# A minibinder for a cyclic nucleotide-binding domain

A tryptophan sits on one helix of our target, a cyclic nucleotide-binding domain-containing protein from Deferribacterales. From there the binding site runs along a stretch of hydrophobic and charged side chains and reaches across to neighboring strands.

Target sequence: MKTSAAILKKNPKFADFSEAEMEEFLSYFTKESYNAGRLILKEGDKGDRFCIIAEGEVGISKDVNDQTCIFLNNLKAGDFFGEMAILTGYPRSANATASTMVAILSITADRLTEMKTAHPVIFSKFVWIMAKTVSERMFKLEERLSGILNASLSENFL

The 88-residue starting binder: QEAAIRAIPLKLDKKDQKKLKKLVKKFRKELEKVFEAIESGDSEALEEALAALREAAAELYRFMEENGIDADVYFYGDYKEILKRLKQ

Modelled complex:
């Protein structure tokens, strides 16, 4: 009853999934649970996976040295992480730590390849969701780059 | 701490700033081709678009790493919240 499917069905990004498609989609995922404070993904971990937050909050950070990390973001139920590694093949990711008790759904690249073969329509809908998420983040990147360039130009022209 | 967030912008010369902007634009353009390929229904076009996206991403990320730019700050960072925490 209280399932991760119910949470995702309410997410507008999944609006194009039928009930049958959602059930099949989620069959490729593994459920994981973490107590607050537990590390979910560490930079350099073997086996990249894409994660959907079904419940709770996840802190994203980067290590500066052995004792210090930098906060980057706090993701909430319905948010994703790991999409850059899966979509682009680039292996780097930040640390993901459970900020609260967290339930996630995860899928490996190997399982995604299985989905591509067995259910190409569902695969293509998922790629769309991942690409849209990356597109939103690229917009933020472009905004920051514009700010960097404007600041540099101001120094040069004043 | 602020070094990881701010270390990069003011140390790139104009040539490298232009290069970074070009690489970001190329990555976004290849990402748009992924949407177009999905809309076409052509699975071979989608494979080609994803391969091109991966190449553009590798080029962008390599440039960022070579220049001390933390891509995760730019992709995942909540800039407003990061600045708030740095003041504390």
């Amino acid at each position: 009853m209280k399932t991760s499917a119910a949470i995702l069905k309410k997410n507008p990004k999944f609006a194009d999934f039928s009930e049958a498609e959602m059930e099949e989609f989620l069959s490729y995922f593994t459920k994981e649970s973490y107590n607050a404070g537990r590390l979910i993904l560490k930079e350099g971990d073997k086996g990249d996976r894409f994660c959907i937050i079904a419940e709770g909050e996840v802190g994203i950070s980067k290590d500066v040295n052995d004792q210090t990390c930098i906060f980057l973001n706090n993701l909430k139920a319905g948010d994703f992480f790991g999409e850059m590694a899966i979509l682009t093949g680039y292996p780097r990711s930040a640390n993901a730590t459970a900020s609260t008790m967290v339930a996630i759904l995860s899928i490996t690249a190997d399982r995604l390849t299985e989905m591509k073969t067995a259910h190409p329509v569902i695969f293509s809908k998922f790629v769309w969701i991942m690409a849209k998420t990356v597109s939103e983040r690229m917009f933020k990147l472009e905004e920051r780059l514009s700010g960097i360039l404007n600041a540099s130009l101001s120094e040069n022209f004043l | 701490q602020e070094a990881a967030i701010r270390a990069i912008p003011l140390k790139l010369d104009k040539k490298d700033q232009k290069k970074l902007k070009k690489l970001v634009k190329k990555f976004r353009k290849e990402l748009e081709k992924v949407f177009e390929a999905i809309e076409s229904g052509d699975s071979e076009a989608l494979e080609e678009a994803l391969a091109a996206l991966r190449e553009a991403a590798a080029e962008l990320y390599r440039f960022m790493e070579e220049n001390g730019i933390d891509a995760d700050v730019y992709f995942y960072g909540d800039y407003k919240e990061i600045l708030k925490r740095l003041k504390q």

Every structure and outcome here is computed, and none has been checked by experiment. Each step mutates the baseline, the best design so far, and is compared with it.

## The central helices

In step 1, if the binder takes on L10→V and Y79→F, its engagement with the target will likely be preserved. V10, in a loop, only grazes target I148. In helix 5, F79 rests against target R144 as the tyrosine did, suggesting that the hydroxyl adds little. The baseline stays.

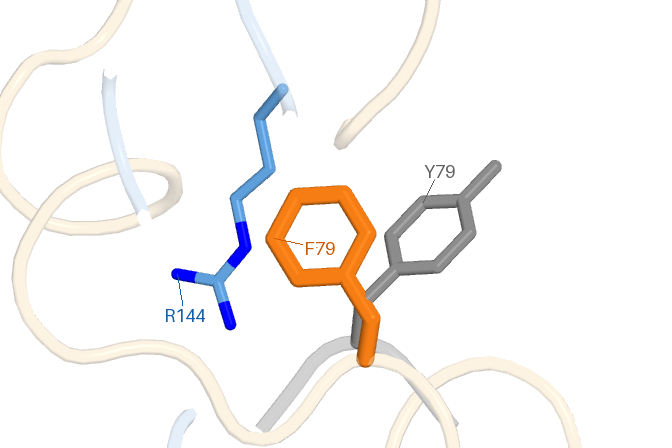
Y79→F beside R144, with the old side chain gray, the new one orange and target residues blue. Each close-up shows one of several predicted models, with close polar atoms joined by dashes; only those that persist from model to model count as bonds in the text.

Step 2 pairs R54→A with F75→Y, which sharply reduces predicted affinity. In helix 4, F75 lies against target M84, R137, M138 and L141. Tyrosine gains a hydrogen bond to target E83 but loses M138 and L141, possibly a poor trade of hydrophobic contact for polar. Shortening R54 in helix 3 also trims its light contacts, so the cause is uncertain. Neither mutation is kept.

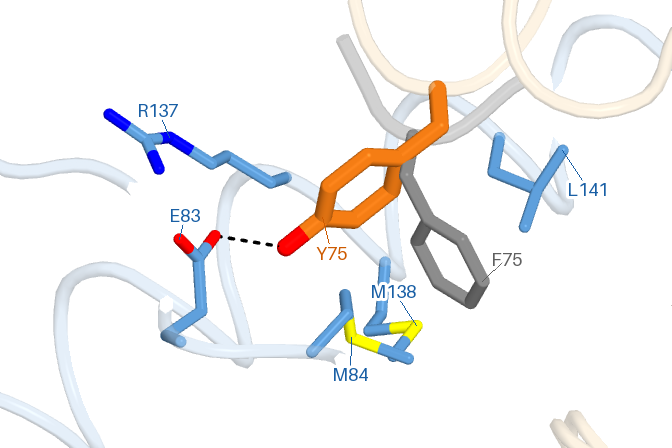
F75→Y among target E83, M84, R137, M138 and L141.

Under R28→H and E39→W, step 3, predicted binding is far worse. Both sit in helix 2. Histidine meets target M138 and F139 but gives up the salt bridge to E142, while W39 fails to maintain the glutamate's contact with target W128. Either loss could matter, and the pair is dropped.

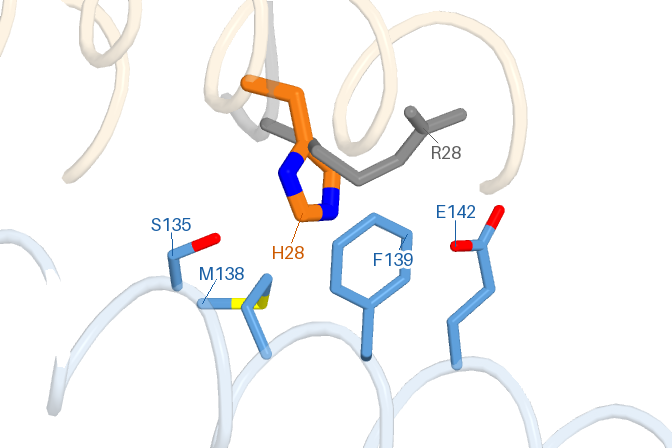
R28→H near target S135, M138, F139 and E142.

With E47→Q and G77→W in step 4, engagement will likely hold steady. In helix 3, Q47 replaces a salt bridge to target K116 with a hydrogen bond. Loop residue W77 keeps the backbone hydrogen bond to target R144 and leans against that residue, while binder Y79 loses touch with it. These exchanges may cancel, and the baseline is unchanged.

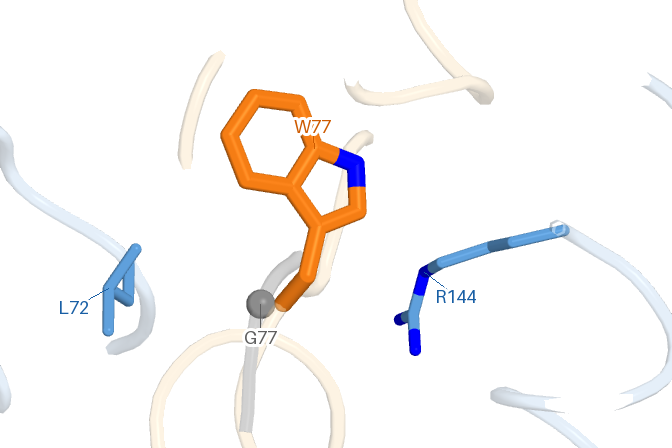
G77→W with target L72 and R144.

Step 5, F35→I with F75→E, lowers predicted affinity. In helix 2, I35 still reaches target W128, A131 and K132, but not S135. E75 loses target M138 and L141, as tyrosine did, and brings a charge to a partly hydrophobic patch. Both are discarded.

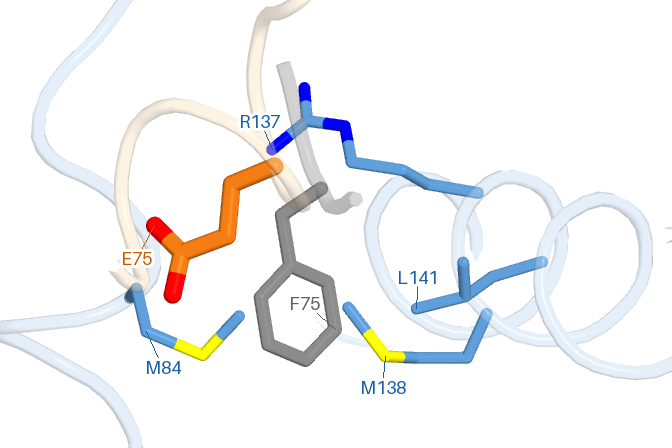
F75→E among target M84, R137, M138 and L141.

## The strand edge

Under I5→M and Y76→L, step 6, modelled binding is essentially unaffected. Helix 1 loses its contact with target I70. In helix 4, L76 gives up hydrogen bonds to target E83 and R137, but meets I60 and keeps the backbone hydrogen bond to N73. Hydrophobic contact may compensate for the lost bonds. The baseline stands.

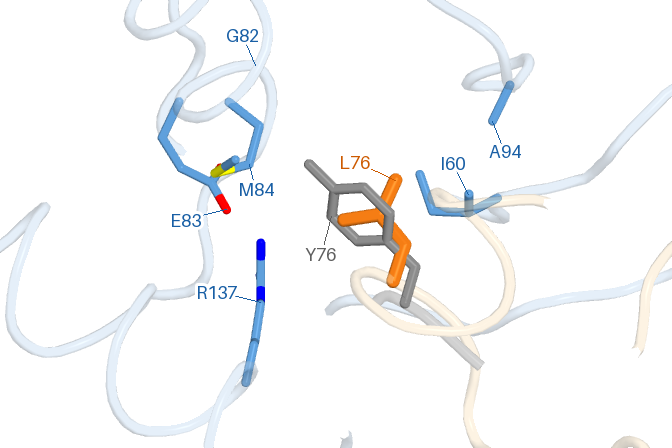
Y76→L amid target I60, G82, E83, M84, A94 and R137.

If the binder takes on D78→L and Y79→W, as in step 7, engagement will likely be severely impaired. The variant cannot be placed reliably on the target, so its contacts are unknown. In the baseline, loop residue D78 makes a backbone-to-backbone hydrogen bond with target L72 and touches N73, while Y79 lies against R144. Leucine might disturb the loop, or tryptophan might be too bulky. Neither goes forward.

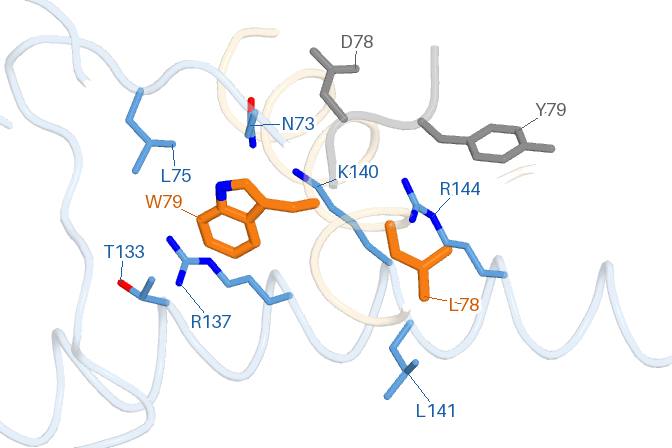
D78→L and Y79→W laid onto the baseline pose, near target N73, R137, K140, L141 and R144.

## Around W128, K116 and Y90

Step 8 combines F35→Y and E47→D, reducing predicted affinity. Y35 stays with target W128 and A131 but loses K132 and S135. Since D47 retains the salt bridge to target K116, the tyrosine is the likelier cause. The pair is set aside.

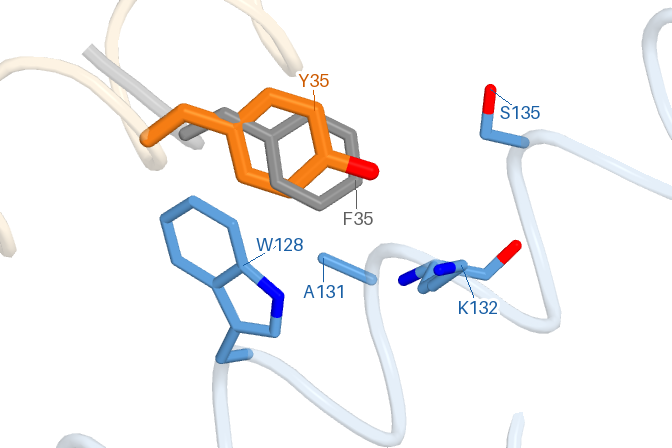
F35→Y with target W128, A131, K132 and S135.

Under E47→D and Y61→F, step 9, predicted binding is better. D47 again pairs with target K116, and F61 in helix 3 keeps the tyrosine's partners, target M84 and Y90. Binder Q1 also reaches target I70. Removing a hydroxyl may suit the nonpolar neighbors of position 61, but the nearly unchanged contacts don't explain the gain. Both mutations enter the baseline.

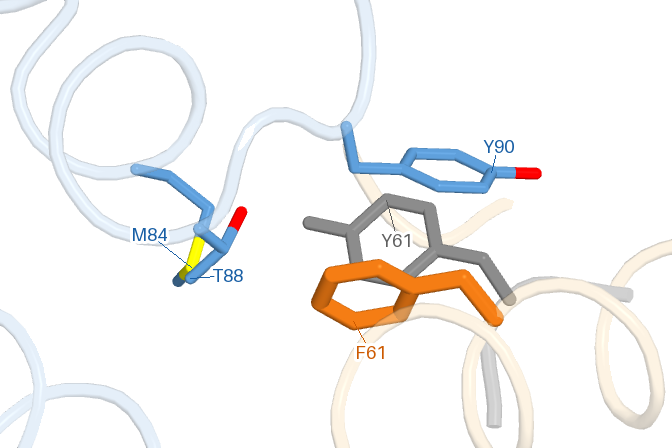
Y61→F beside target M84, T88 and Y90.

With L46→A and D78→A in step 10, engagement will likely be much weaker. Again, no trustworthy bound arrangement emerges. Alanine removes most of the helix 3 leucine that touched target F123, along with the aspartate side chain in the loop beside target L72. Both variants lacking D78 fare this way, hinting that it supports the loop's shape, though each carries a second mutation. The baseline remains.

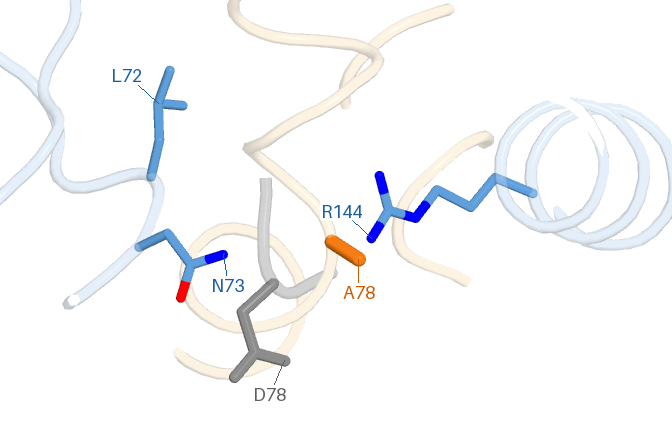
D78→A laid onto the baseline pose, with target L72, N73 and R144.

## The M138 and L141 patch

Step 11, V24→F with F75→I, enhances predicted affinity. In helix 2, V24 touched target M138 and E142, and phenylalanine extends to L141 and L145 too. The smaller I75 keeps target R137 and L141 but leaves M84 and M138, so the new ring may take over some of the old ring's work. The pose shifts, bringing binder L10 and L12 against target L149 and breaking binder D72's salt bridge to K62. Both mutations are carried forward.

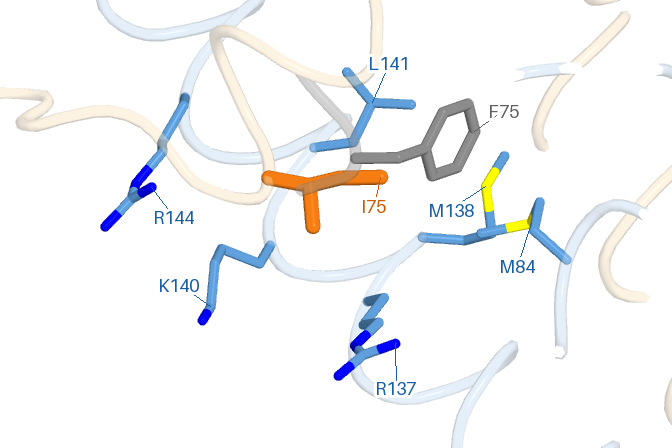
F75→I among target M84, R137, M138, K140, L141 and R144.

Under A58→L and Y76→F, step 12, computed binding is about the same. In helix 3, L58 firms up a faint contact with target Y90. F76 loses the hydrogen bond to target R137 but still lies against I60, L72, L75 and R137. As in step 6, the hydroxyl looks dispensable. The baseline does not change.

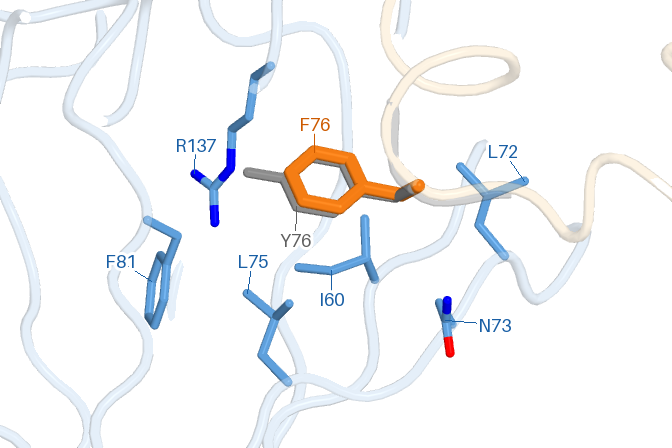
Y76→F surrounded by target I60, L72, N73, L75, F81 and R137.

## The helix 2 ring and the loop by L72

If the binder takes on F35→W and F61→T in step 13, engagement will likely be impaired. W35 keeps target W128 and A131 while trading K132 for S135. The small, polar T61 holds Y90 but loses the target methionines M84 and M138, a plausible cost despite new contacts from neighboring binder residues. Neither is adopted.

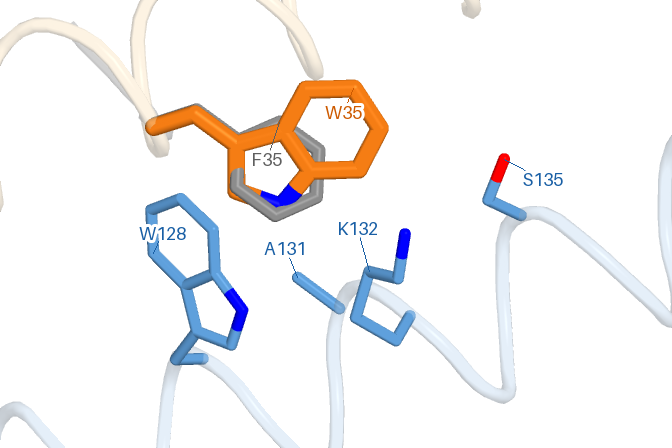
F35→W with target W128, A131, K132 and S135.

Step 14, V34→A with F35→E, greatly reduces predicted affinity. A34 loses the valine's light touch on target V127 and A131. E35 still meets W128 and forms a salt bridge with target K132, but leaves A131. The charge pair apparently cannot make up for the hydrophobic surface these mutations remove, and both are dropped.

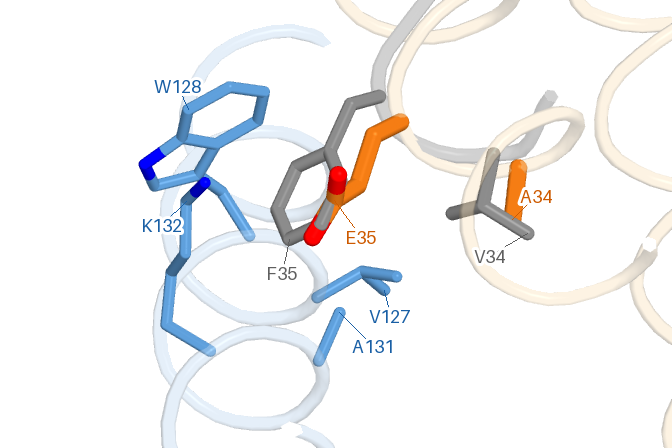
V34→A and F35→E beside target V127, W128, A131 and K132.

Under I5→L and G77→M, step 15, predicted binding is better. Position 5 merely swaps a faint contact with target I70 for one with V64. M77 settles against target L72, which glycine only brushed, and makes a backbone hydrogen bond to R144. Binder D72 also regains its salt bridge to K62. Since W77 brought no gain in step 4, a flexible chain may fit better than sheer bulk, though the partner mutations and baselines differ. Both mutations are kept.

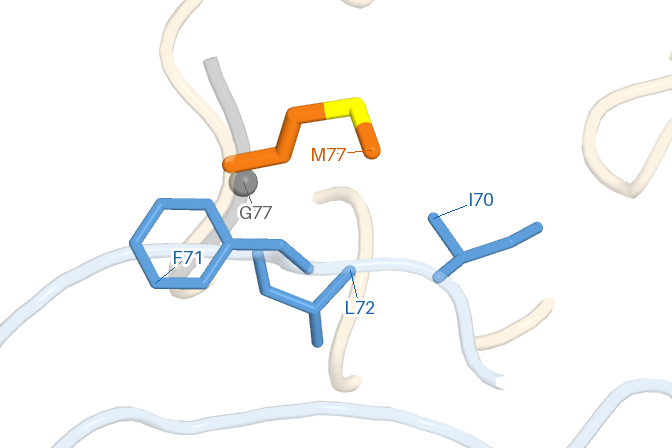
G77→M beside target I70, F71 and L72.

## What this target wants

The best design carries I5→L, V24→F, E47→D, Y61→F, F75→I and G77→M. Its modelled interface is confident, and it is predicted to bind far better than the starting design.

Final sequence: QEAALRAIPLKLDKKDQKKLKKLFKKFRKELEKVFEAIESGDSEALDEALAALREAAAELFRFMEENGIDADVYIYMDYKEILKRLKQ

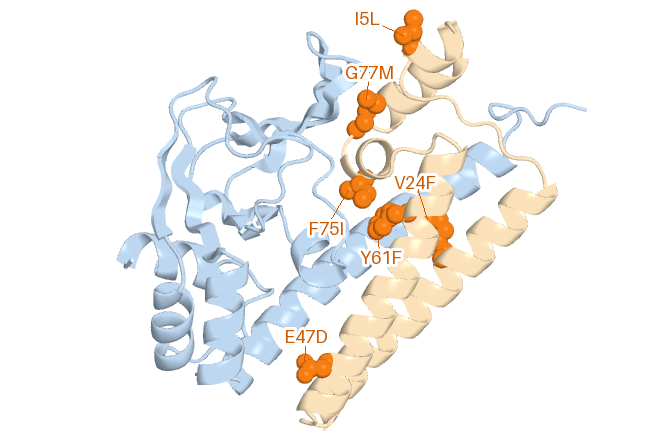
The final complex, with the target pale blue, the binder pale orange and side chains that differ from the start as orange spheres.

The predictions favor hydrophobic coverage of the target helix running from W128 to L149, with the caveat that every mutation was tested in a pair. Binder F35 suits the surface around W128 and A131, and every variant replacing it does worse. F24 spans target M138, L141 and L145, accompanied by the nonpolar I75, while F61 covers M84, Y90 and M138. At the strands, the predictions favor a hydrophobic side chain at binder position 76, hydroxyl optional, and methionine at 77 against target L72.

Around this core, the favored design pairs binder R28 with target E142, D47 with K116, and D72 with K62. D78 looks worth keeping even though it makes no steady target contact in the final model. The predictions argue against polar or charged replacements at 35 and 75, a small polar residue at 61, and giving up hydrophobic contact for a new hydrogen bond or salt bridge.